# Reading the interface between a minibinder and a ketosteroid isomerase-related protein

The binder covers a patch of helices and loops on a ketosteroid isomerase-related protein from Variovorax sp. HW608, where two phenylalanines lie among glycines and polar side chains. The 72-residue minibinder meets this surface mainly through its third helix.

Target: MAHTVAEQALIETAKEYLRRVDAGRGDVAELCTDDVEVYFPKFGIAKGKQALFELGSGLFTRVSEISHDQQSLLCVANGDDVVVEGLSRGKTKSGVEWVGGNTPTGRFCNVFHFREGRIDRVHIHLDPDYGGEDRDRFLWGTDRSW

Starting binder: SSEFERLLSRLPPEQQAQIRRIIRLARENKGDPILHRYYKGFLAALSAWLAKQNGFSEEDVKRLAEAALEEV

All structures and all effects of sequence changes described here are computed, not measured.

## The surface around target Phe60 and the glycine loop

Round 1. Binder Leu35, in helix 3, rests against target Phe60. Would L35I make a stronger or weaker candidate?

Prediction: Far weaker, so the starting design remains the current lead. No reliable bound arrangement emerges to explain why. Isoleucine branches close to the backbone and may fit this helical site poorly.

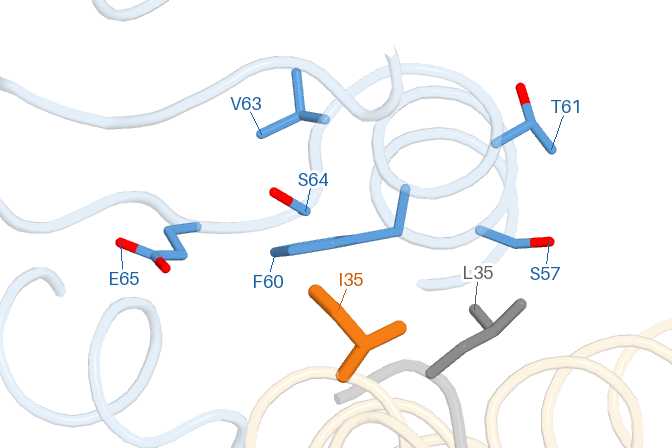
L35I near target Ser57, Phe60 and Thr61, with the old side chain gray, the new one orange and target residues blue. Dashes in these pictures mark polar contacts in a single prediction; only those that persist from model to model count as bonds in the text.

Round 2. Binder Tyr38 lies across the target's Gly24–Gly26 stretch, Phe53, Gly56 and Phe60, while binder Trp49 hydrogen-bonds to target Asp34. Is Y38W+W49A favourable for binding?

Prediction: Yes, favourable, and both swaps carry forward. Trp38 keeps those neighbours, adds target Val28 and hydrogen-bonds to the backbone of Phe53 instead of Leu52. Ala49 makes no lasting contact. The larger ring may cover the glycine-rich surface better, though either swap could be responsible.

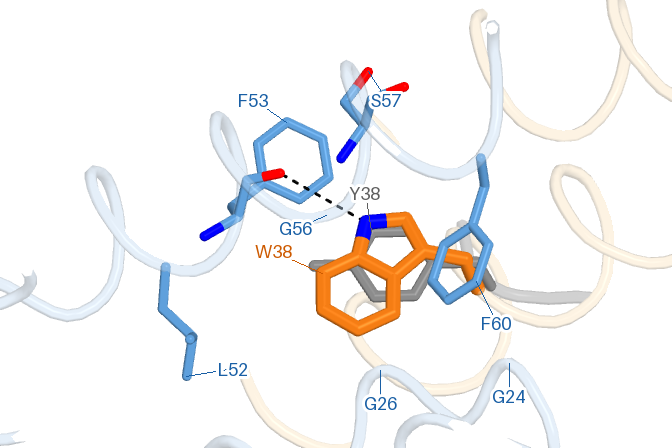
Y38W beside target Gly24, Gly26, Phe53 and Phe60.

## The site beside target Phe53

Round 3. Binder Phe42 touches target Gly26, Ala29, Lys49 and Phe53. Does F42N favour or disfavour binding?

Prediction: It favours binding and joins the current lead. Asn42 stays against Phe53 and hydrogen-bonds to target Gln50. Binder Ala45 now meets Phe53, while Ile22 and Leu25 in helix 2 leave it. A smaller, polar side chain may let helix 3 settle more closely.

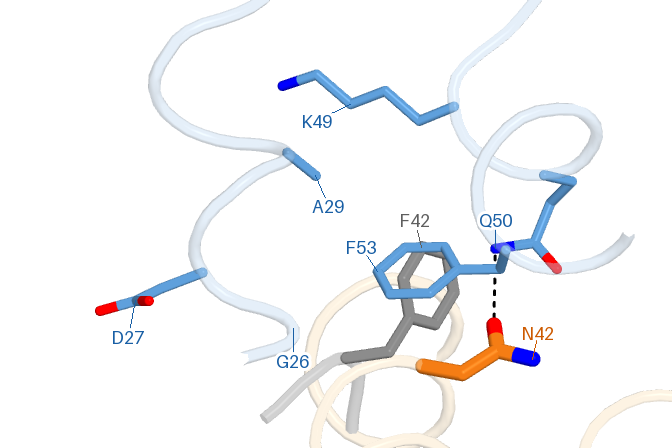
F42N among target Gly26, Lys49, Gln50 and Phe53.

Round 4. Binder Asn42 engages target Gln50 and Phe53, and binder Ala49 has no steady partner. How does N42F+A49L look for binding?

Prediction: Poor; binding deteriorates sharply. Phe42 touches target Lys49 and Phe53, and Leu49 only grazes Asp34. Losing the Gln50 hydrogen bond is a plausible cause, although the two swaps are not separated here.

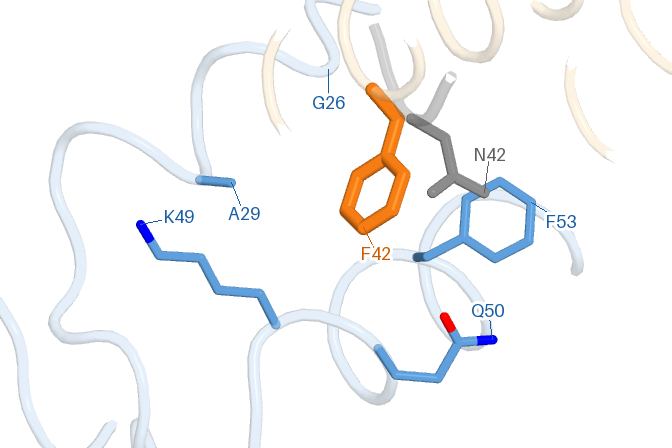
N42F near target Lys49, Gln50 and Phe53.

Round 5. Binder Gly31, in a loop, and Lys40, in helix 3, have no steady target partners, while Asn42 meets target Gln50 and Phe53. What does G31D+K40V+N42H do to affinity?

Prediction: It raises it, and all three swaps enter the current lead. His42 keeps both partners, Asp31 and Val40 make no lasting contact, and binder Leu35 gains target Thr61. Histidine may suit the site by combining hydrogen bonding with a compact ring, but this round alone cannot assign credit.

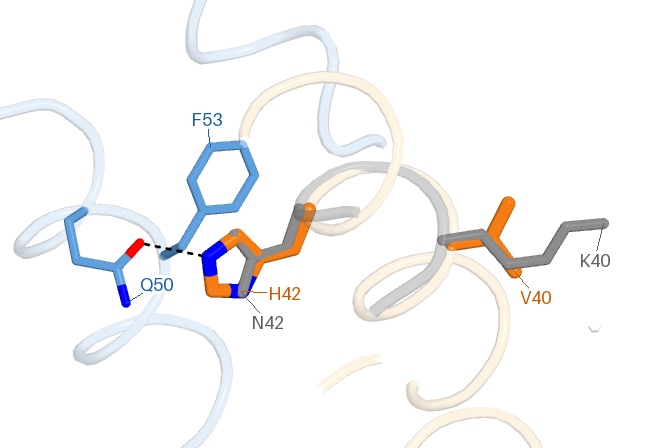
N42H and K40V with target Gln50 and Phe53.

Round 6. Binder His42 hydrogen-bonds to target Gln50 and leans on Phe53, while binder Ala49 lacks a partner. Would you keep or drop H42F+A49L?

Prediction: Drop it; binding suffers badly. The binder shifts, with Phe42 against target Gly26, Ala29, Lys49 and Phe53, and Leu49 against Asp34. The added packing apparently cannot make up for the lost Gln50 bond and altered seating.

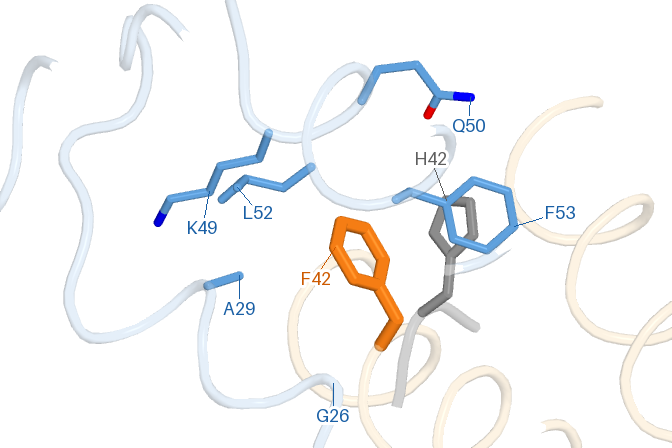
H42F among target Gly26, Ala29, Gln50 and Phe53.

Round 7. Binder Gln15, in helix 2, has no steady target contact; Ile34 touches target Phe60, and His42 meets Gln50 and Phe53. Would Q15D+I34M+H42F be a stronger or weaker candidate?

Prediction: Much weaker. Asp15 remains unengaged, Met34 adds target Gly24, and Phe42 again trades Gln50 for Gly26, Ala29 and Lys49. The recurring phenylalanine is the likeliest cause, though the other swaps may contribute.

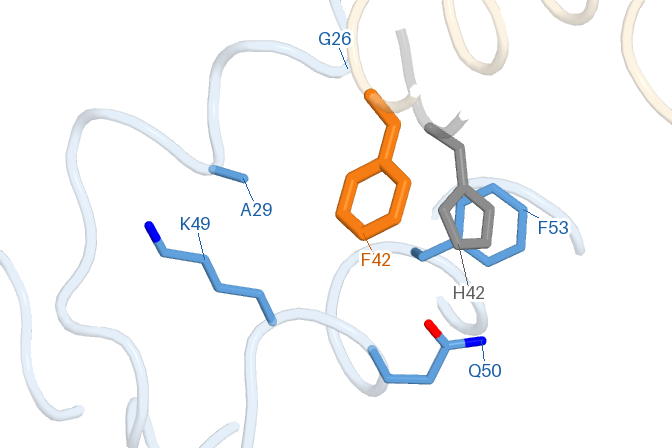
H42F beside target Ala29, Lys49, Gln50 and Phe53.

## Helix 3 along target Ser57, Phe60 and Thr61

Round 8. Binder Leu35 sits against target Phe60 and Thr61, Tyr39 brushes Ser57 and Thr61, and Leu46 grazes Gln50. Is L35F+Y39A+L46A a favourable change?

Prediction: No, strongly unfavourable. Phe35 adds target Ser57, and both alanines retain faint contacts. These small differences do not explain the loss; crowding at position 35 or the removal of two large side chains might.

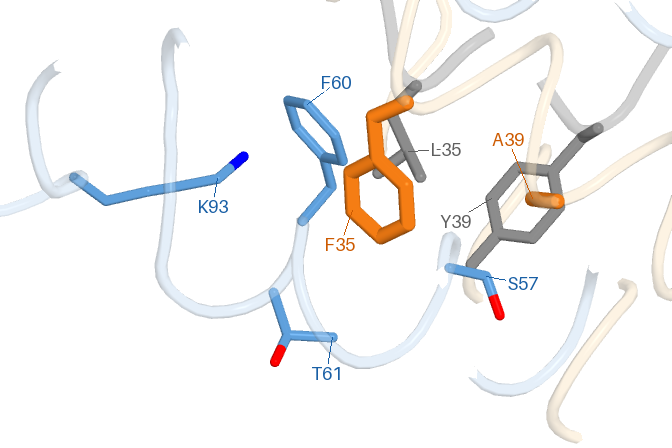
L35F and Y39A near target Ser57, Phe60 and Thr61.

Round 9. Binder Ile34 touches target Phe60, Gly41 skims Gly26 and Phe53, and Ala51 has no steady partner. Does I34M+G41P+A51G favour or disfavour binding?

Prediction: It heavily disfavours binding. Met34 adds target Gly24, Pro41 presses on Phe53, and binder His42 gains a hydrogen bond to Ser57. The cost may lie within helix 3, since proline interrupts helical hydrogen bonding and glycine loosens helices.

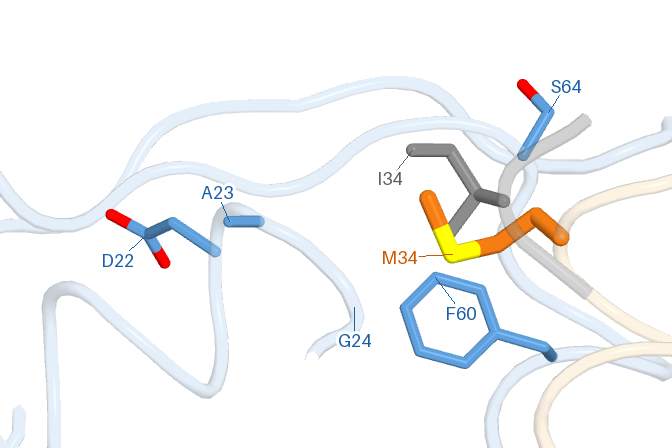
I34M near target Gly24, Phe60 and Ser64.

Round 10. Binder Ile34, Leu35 and Trp38 all touch target Phe60, with Trp38 also spanning the glycine loop, Phe53 and Ser57. How does I34V+L35F+W38L look for binding?

Prediction: Very poor, with no dependable bound arrangement from which to read contacts. Replacing the broad tryptophan ring while reshaping two neighbours probably disrupts the centre of the interface.

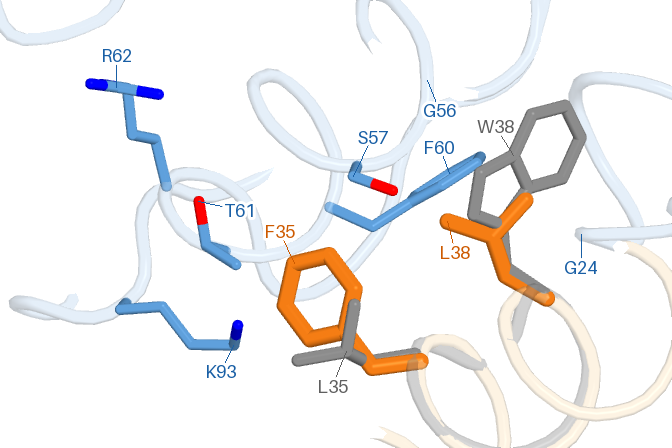
W38L and L35F, laid onto the earlier design's pose, near target Gly24, Ser57 and Phe60.

## The target's Gln50–Phe60 helix and the neighbouring loop

Round 11. Binder His42 contacts target Gln50 and Phe53. Would you keep or drop H42F on its own?

Prediction: Drop it; binding suffers greatly. Phe42 lies against target Gly26, Ala29, Lys49 and Phe53, and the binder shifts, parting its Leu35 from Thr61 and its Ala45 from Phe53. This swap alone is enough for a loss like those in rounds 6 and 7, plausibly because its ring cannot hydrogen-bond to Gln50.

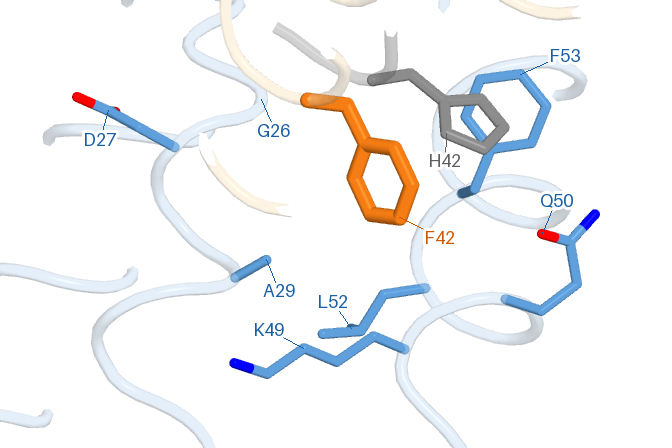
H42F with target Gly26, Lys49, Gln50 and Phe53.

Round 12. Binder Tyr39 only brushes target Ser57 and Thr61. Is Y39V a swap to keep or to drop?

Prediction: Drop it; binding suffers. Val39 forms a backbone hydrogen bond to Ser57, while binder Trp38 exchanges its packing on Ser57 for a backbone bond. The contacts offer no clear explanation, but valine's low preference for helices may matter.

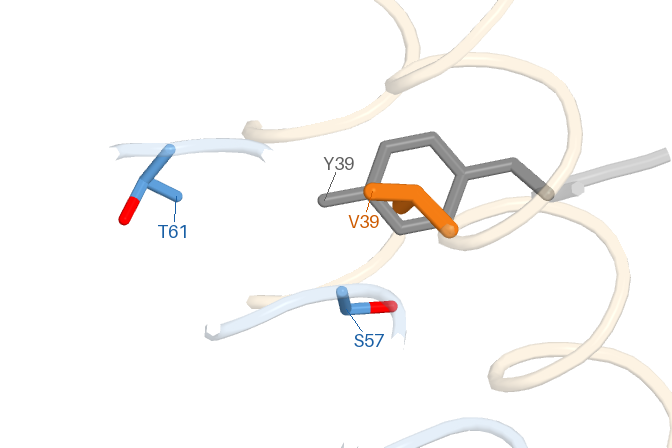
Y39V beside target Ser57 and Thr61.

Round 13. Binder Arg37 hydrogen-bonds to the backbone of target Ala23 and rests on Gly24. Would R37N be a stronger or weaker candidate?

Prediction: Neither; it seems equivalent, and the current lead keeps Arg37. Asn37 just reaches Gly24, and binder Leu46 gains contact with target Gln50. The Ala23 bond therefore appears dispensable.

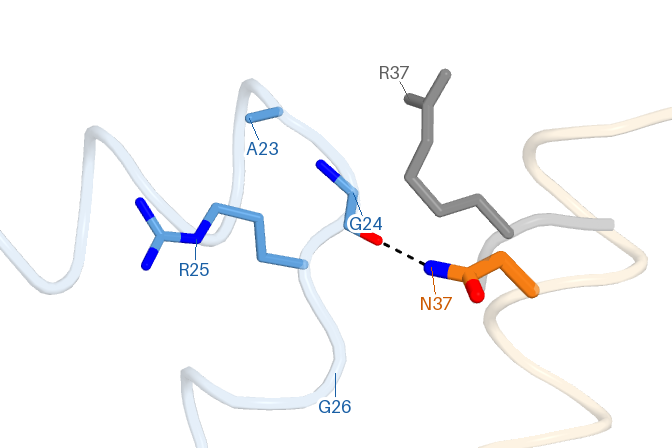
R37N beside target Ala23, Gly24 and Arg25.

Round 14. Binder His42 pairs with target Gln50 and lies against Phe53. Is H42N favourable for binding?

Prediction: No, markedly unfavourable. Asn42 keeps Phe53 but, unlike in round 3, makes no bond to Gln50, and binder Leu35 and Ala45 lose Thr61 and Phe53 respectively. With Asp31 and Val40 in the binder, histidine is clearly preferred, perhaps because it holds Gln50 more reliably.

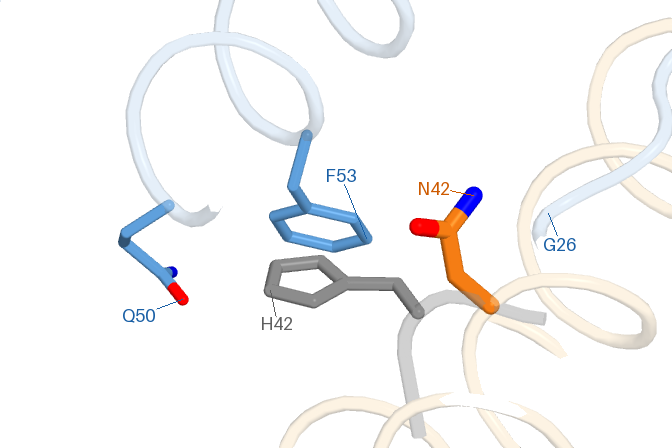
H42N near target Gly26, Gln50 and Phe53.

## The target's Ala23–Gly26 stretch

Round 15. Binder Ile34 touches target Phe60, while Trp38 covers the glycine loop and hydrogen-bonds to Gly24, Phe53 and Ser57. Does I34K+W38I favour or disfavour binding?

Prediction: It strongly disfavours binding. Lys34 keeps Phe60 and bonds to the backbone of target Asp22. Ile38 still meets the target helix but loses the loop, Val28 and all three hydrogen bonds. That shorter reach is the likely cause, though neither swap is isolated.

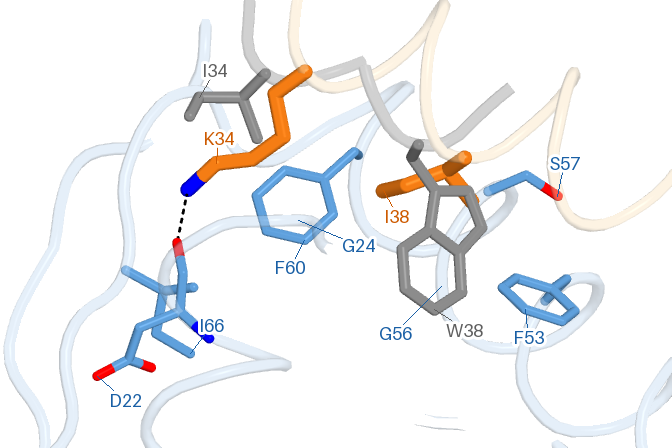
W38I and I34K near target Asp22, Gly24, Phe53 and Phe60.

Round 16. Binder Arg37 contacts target Ala23 and Gly24. How does R37M look for binding?

Prediction: Poor; binding deteriorates. Met37 lies along target Gly24, Arg25 and Gly26 without the Ala23 bond. Asparagine loses that bond at no apparent cost, so this stretch of backbone may simply prefer a polar neighbour.

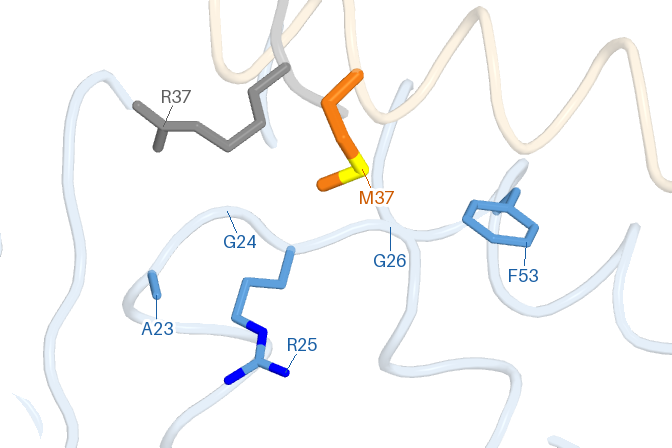
R37M along target Ala23, Gly24, Arg25 and Gly26.

Round 17. Binder Trp38 bridges the target's glycine loop, Val28 and the helix bearing Phe53, Ser57 and Phe60. What does W38F do to affinity?

Prediction: It lowers it. Phe38 still touches Gly24 and that helix, but gives up Arg25, Gly26, Val28 and the hydrogen bonds. An aromatic ring alone seems insufficient; tryptophan's breadth and ring NH probably both help.

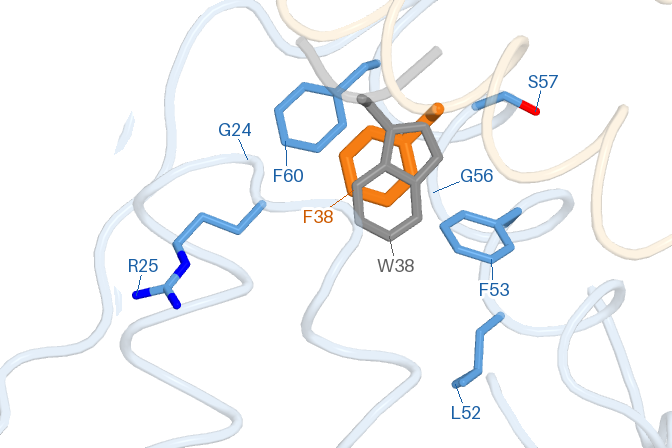
W38F among target Gly24, Phe53, Ser57 and Phe60.

## The whole interface

The best design comes from round 5. It carries G31D+Y38W+K40V+F42H+W49A and is predicted to bind far better than the start.

Final binder: SSEFERLLSRLPPEQQAQIRRIIRLARENKDDPILHRWYVGHLAALSAALAKQNGFSEEDVKRLAEAALEEV

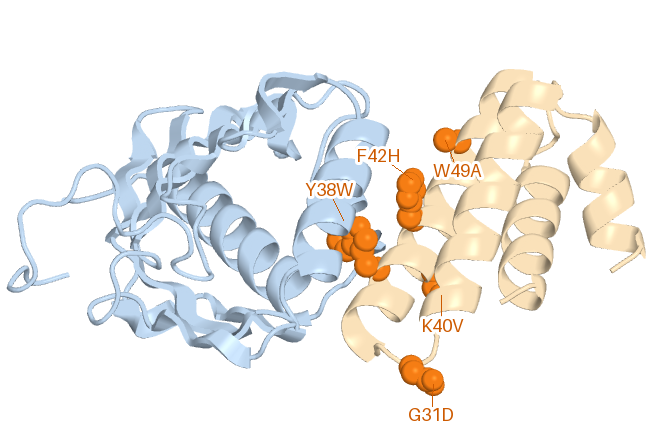
The final complex, with the target pale blue, the binder pale orange and side chains that differ from the start as orange spheres.

The predictions favour an intact helix 3 anchored at two binder positions. Position 38 calls for tryptophan, broad enough to span the target's glycine loop, Phe53 and Phe60 while hydrogen-bonding. Position 42 does best with histidine, which touches target Phe53 and bonds to Gln50. Around them, binder Ile34 and Leu35 cover target Phe60, the small Ala45 meets Phe53, and Asp32 forms a salt bridge with Lys93, although these last two binder positions are never varied. Position 37 appears to prefer a polar residue, either arginine or asparagine.

Within the binder, the predictions argue against phenylalanine at 42, smaller hydrophobic residues at 38, isoleucine at 35, valine at 39 and methionine at 37. Less certainly, they also discourage adding proline or glycine to helix 3. On this surface, extra hydrophobic contact is not expected to compensate for unseating the helix from its polar partners.